Designing an antibody against the endopeptidase HyCI

This site on archaeal hydrogenase 3 maturation endopeptidase HyCI mixes greasy side chains with lysines, arginines and acids. A binder must cover the nonpolar patches without burying charges unpaired. All structures and binding outcomes here are predicted, and none is measured.

Target: MSATVISFVKNGFKVSFVKELWVLGLIKALKKLLDGAVKVAIVGVGSELKGDDRVGLEVARRLKRLKLANVLVVEAGTMPENFTGVLRRFEPSHVVFVDAAQFNGSPGDVVVTSDISSLGGVTFSTHHTPLSMVARYLQETVNAYVIFVGVQPKSALGEKLSPEVEESLEALVTILEKVLLDVLSKQVGDVQVGEG

Starting antibody Fv: VH: QVQLQESGAEVMKPGASVKISCKATGYSIEFSYMEWVKQRPGHGLEWIGEIDVYDGKTYYNEKFKGKATFTADTSSNTAYMQLSSLTSEDSAVYYCARFDLGLDYWGQGTTLTVSS VL: DIELTQSPATLSVTPGDSVSLSCRASQSVSKFLHWYQQKSHESPRLLIKYTDYRESGIPSRFSGSGSGTDFTLSINSVETEDFGMYFCQQTFSDPYTFGGGTKLEIK

HC and LC mark the antibody's heavy and light chains, each numbered sequentially. At the start, HC F31 lies against target L72, V86, R89 and F90, while HC L101 meets target L66, L68 and L181. HC E30, E50 and D52 pair with target R89, K67 and K64, respectively. Each variant is made from, and compared with, the best so far: the working design.

1. What do HC F31→D, Y54→H and F99→Y do? They are predicted to be very damaging. HC D31 gives up the nonpolar patch for a salt bridge with target K39, HC H54 loses target V86, and HC Y99 stays against target K67. The antibody shifts, breaking salt bridges to target R89 and K64. Replacing the HC F31 ring with a charge is a plausible cause.

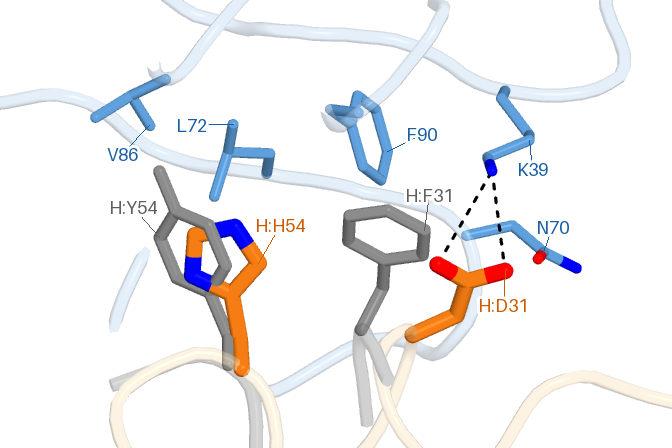
HC F31→D and Y54→H near target K39, L72, V86 and F90, with the old binder laid onto the new pose (old side chains gray, new orange, target blue). The close-ups each come from a single predicted structure, whose polar contacts are dashed; some don't hold up in repeat predictions, and the text doesn't count them.

2. How do HC D52→H, Y54→R and F99→L fare? By the model, this variant is more likely to bind, and it becomes the working design. In CDR-H2, HC H52 loses the salt bridge to target K64, and HC R54 only grazes target L72, V73 and V86. HC L99 keeps contact with target K67, whose backbone gains a hydrogen bond to that of HC L101. That bond may help, but the contacts leave the gain largely unexplained.

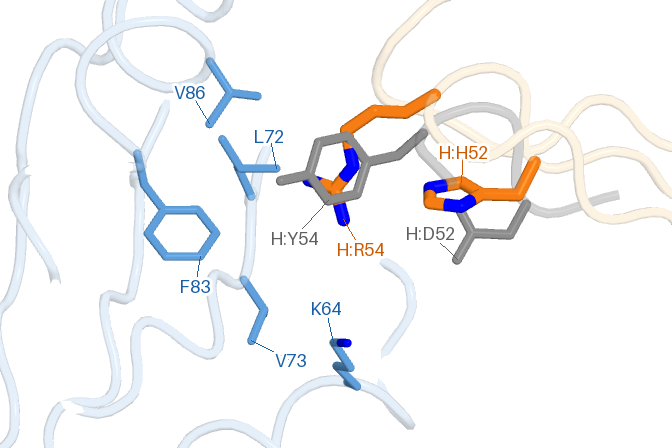
HC Y54→R and D52→H near target K64, L72, V73 and V86.

3. What about resizing acids with HC E30→D, E50→D and D100→E? The complex is predicted to be strongly destabilized. HC E100 keeps the hydrogen bond to the target A69 backbone, but the salt bridges to target R89 and K67 vanish as the antibody moves. The shorter aspartates probably cannot reach.

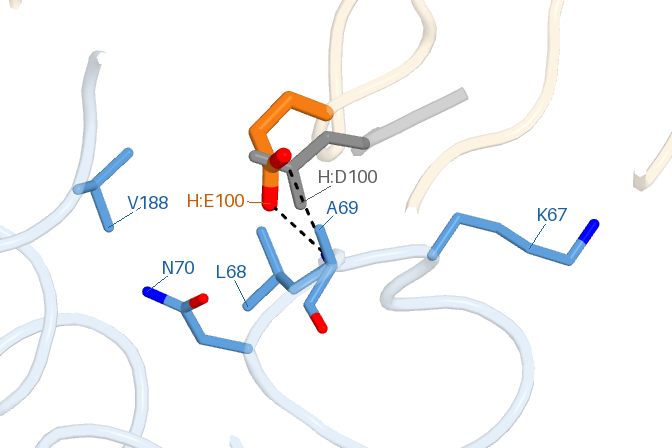
HC D100→E beside target K67, L68, A69 and N70.

4. What follows from HC S32→D and L101→I? Binding becomes far less likely, by the model, which cannot place the antibody reliably. HC S32 previously brushed target A69, and HC L101 lay against target leucines. A new charge or a branch near the backbone might disturb this fit.

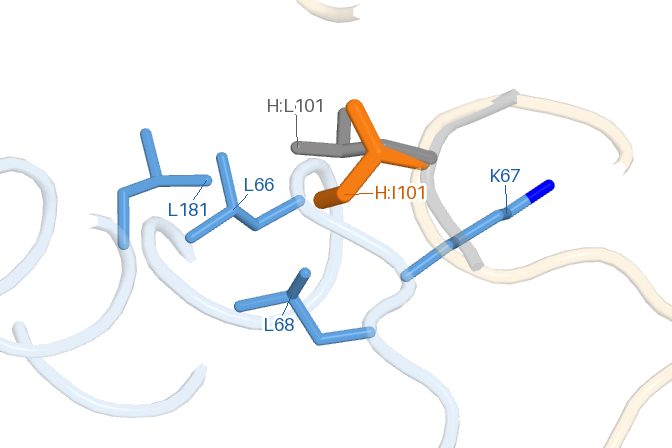
HC L101→I, laid onto the earlier pose, near target L66, L68 and L181.

5. How do HC D100→V and LC Y50→N play out? The pair is predicted to be severely damaging, and no dependable placement emerges. Valine's side chain cannot hydrogen-bond to target A69 as HC D100 did. Asparagine offers less nonpolar surface than the LC Y50 ring that covered target L66 and L181.

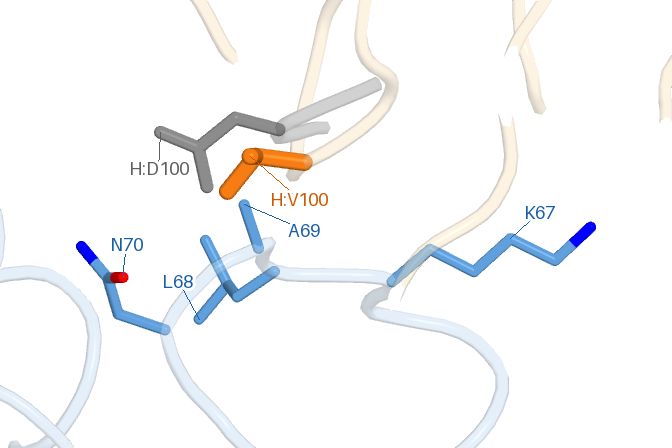
HC D100→V, laid onto the earlier pose, beside target L68, A69 and N70.

6. What happens with HC Y33→F and D100→Q? They are predicted to destabilize the complex greatly, leaving its arrangement uncertain. The HC Y33 ring beside target K67 loses its hydroxyl, and the acid bonded to target A69 becomes a longer, neutral amide. Either could be responsible.

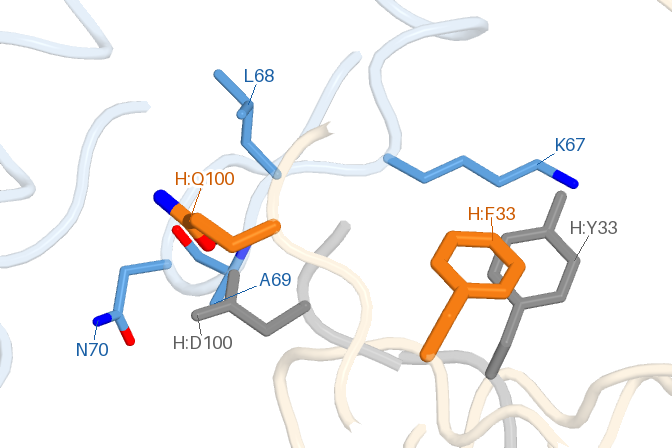
HC D100→Q and Y33→F near target K67, L68 and A69.

7. Where do HC R54→L and L101→W lead? This variant is much less likely to bind, by the model. HC L54 contacts target V86, and HC W101 still meets target L66, L68 and L181. However, the backbone bond to target K67 goes, as do the contacts of LC Y50 with target L66 and LC F92 with target R65. Tryptophan's bulk may displace its neighbors.

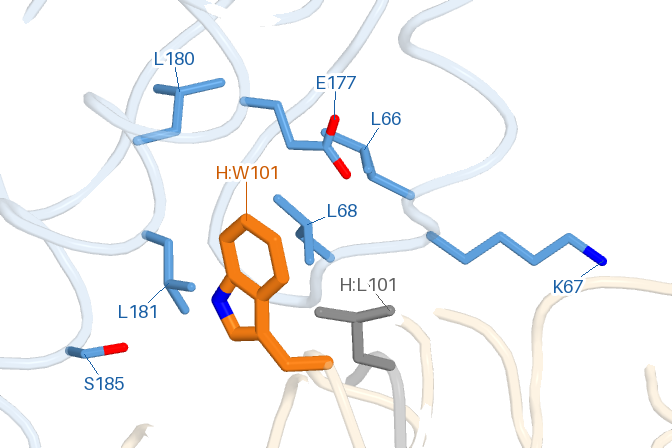
HC L101→W among target L66, K67, L68 and L181.

8. What comes of HC L99→I, D100→V and LC F92→L? The predicted damage is large, and the binding position is unresolved. These residues previously engaged target K67, A69 and R65, respectively. Adjacent β-branched side chains may strain CDR-H3, and valine again removes a hydrogen-bonding group.

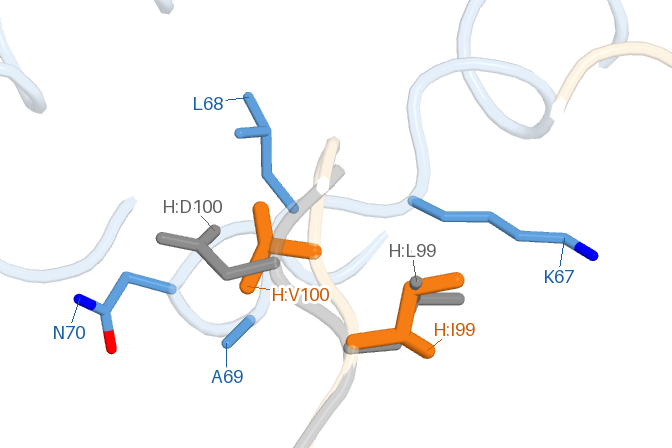
HC D100→V and L99→I, laid onto the earlier pose, near target K67 and A69.

9. How about HC R54→Y and L101→P? Together they are predicted to be advantageous, and both enter the working design. The restored tyrosine rests on target L72 and V86, and LC F32 regains target L66. HC P101 only skims target L66, K67 and L68, and the backbone bond disappears. Better nonpolar coverage or a stiffer CDR-H3 could outweigh that loss.

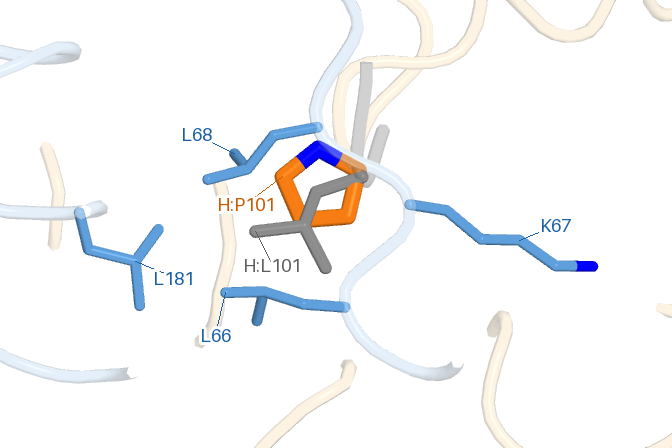
HC L101→P near target L66, K67, L68 and L181.

10. What is the effect of HC Y33→E and P101→L? A strongly destabilized complex is predicted, with no trustworthy geometry. Glutamate could in principle pair with target K67, but it lacks the ring that lay against that lysine. Since leucine served at HC 101 earlier, losing the ring is the likelier problem.

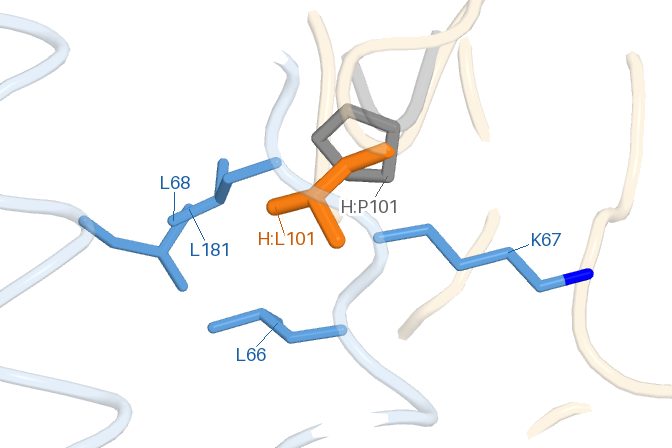
HC P101→L, laid onto the earlier pose, near target L66, L68 and L181.

11. What do HC Y54→R and LC Y53→D bring? By the model, binding is far less likely. HC R54 still covers target L72 and V86, but LC D53 loses the tyrosine's contact with target L181 and hydrogen bond to target D182. LC K49 also releases target S185. This points toward the LC change, whose acid may be repelled by target D182.

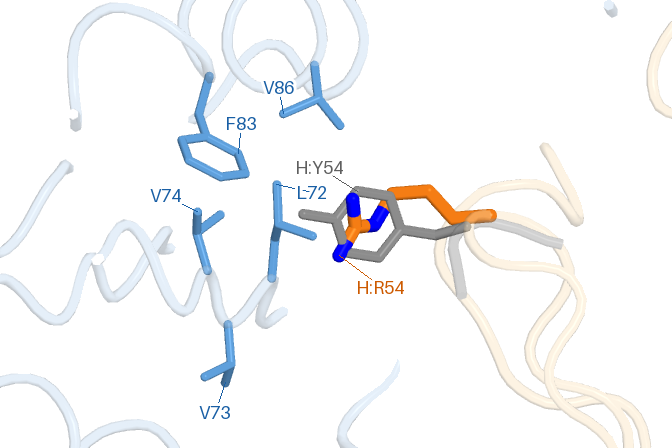
HC Y54→R near target L72, V73, F83 and V86.

12. How does the model judge HC S32→L and D55→S? They are predicted to be damaging, though not drastically. HC L32 touches target A69 as serine did, HC S55 loses a faint contact with target K64, and LC Y50 gains a hydrogen bond to target E177. These contacts do not explain the decline.

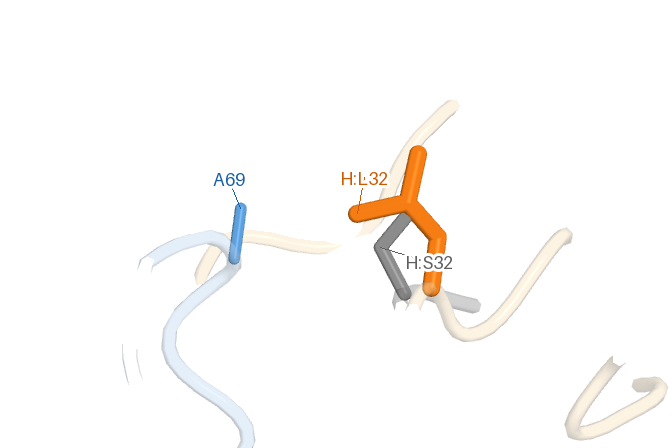
HC S32→L beside target A69.

13. What results from HC Y33→Q and P101→L? The variant is predicted to destabilize the complex sharply. HC L101 recovers the backbone bond to target K67, but HC Q33 hardly reaches that lysine. The antibody shifts, and LC contacts with target L66, D182 and S185 disappear. This again suggests that the HC Y33 ring matters.

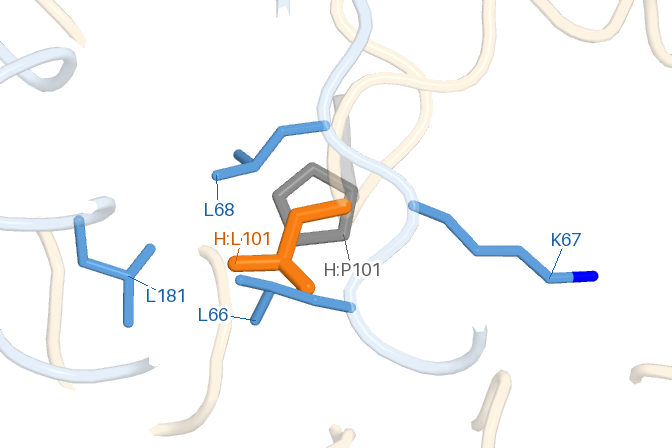
HC P101→L near target L66, K67, L68 and L181.

14. What about HC D55→E, D100→Y and LC S93→D? They are predicted to be highly damaging. HC E55 gains a salt bridge to target K64, while LC D93 finds no lasting partner. HC Y100 spreads over target L68, A69 and N70, trading the A69 backbone bond for one to target L184, and LC K49 loses target S185. The added contacts apparently cannot compensate.

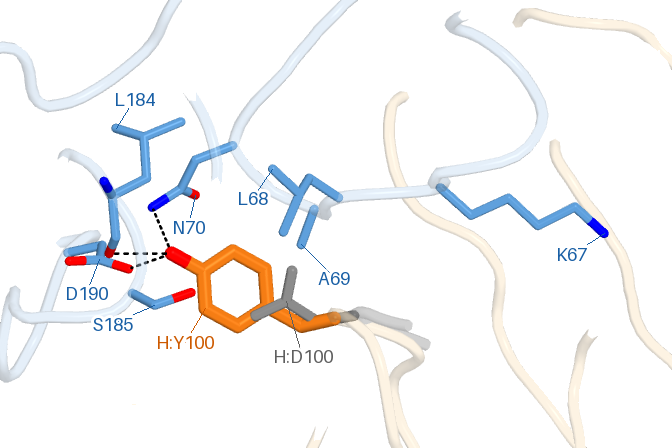
HC D100→Y among target L68, A69, N70 and L184.

15. How do HC E30→G and F31→L turn out? The model makes this variant much less likely to bind. Glycine forfeits the salt bridge to target R89, and HC L31 retains only target F90 from the ring's patch. The antibody shifts, and HC R98 leaves target A69. CDR-H1 probably loses its anchor.

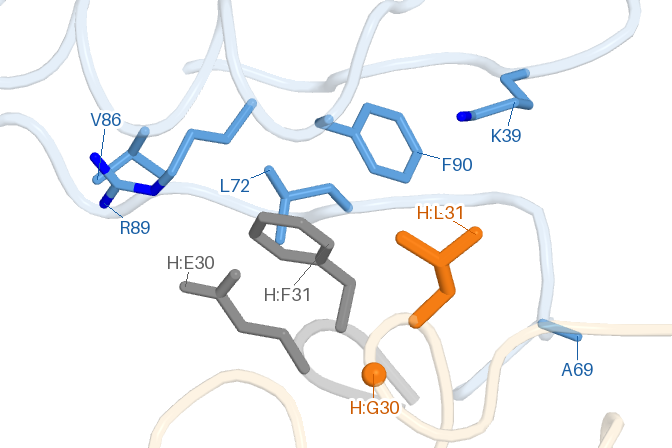
HC F31→L and E30→G near target L72, V86, R89 and F90.

The best design overall is variant 9, which carries HC D52→H, F99→L and L101→P. Its interface is confidently modelled, and it is predicted to be far more likely to bind than the starting antibody.

Final design: VH: QVQLQESGAEVMKPGASVKISCKATGYSIEFSYMEWVKQRPGHGLEWIGEIHVYDGKTYYNEKFKGKATFTADTSSNTAYMQLSSLTSEDSAVYYCARLDPGLDYWGQGTTLTVSS VL: DIELTQSPATLSVTPGDSVSLSCRASQSVSKFLHWYQQKSHESPRLLIKYTDYRESGIPSRFSGSGSGTDFTLSINSVETEDFGMYFCQQTFSDPYTFGGGTKLEIK

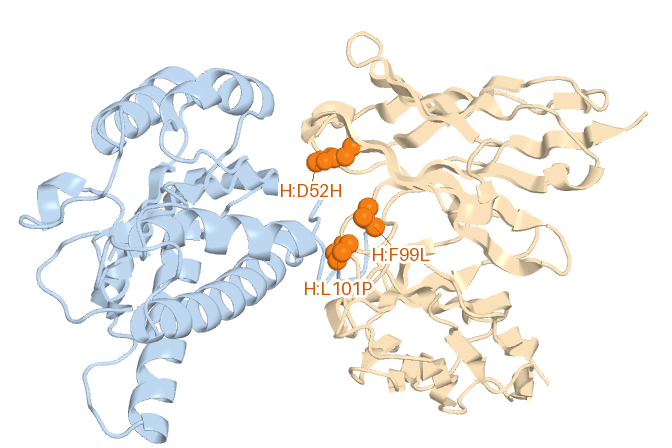
The final complex, with the target pale blue, the binder pale orange and side chains that differ from the start as orange spheres.

Every variant combines changes, so the lessons for single positions are inferences. The predictions favor aromatic cover for nonpolar patches: HC F31 and Y54 over target L72 and V86, and LC Y50 and Y53 around target L181. They favor glutamates at HC 30 and 50, long enough to reach target R89 and K67, with HC Y33 and L99 flanking that lysine. HC 100 does best as aspartate, bonded to the target A69 backbone, and HC 101 suits proline or leucine. A salt bridge to target K64 appears dispensable. The predictions argue against shortening the paired glutamates, swapping interface rings for small polar groups, and putting large aromatics at HC 100 or 101.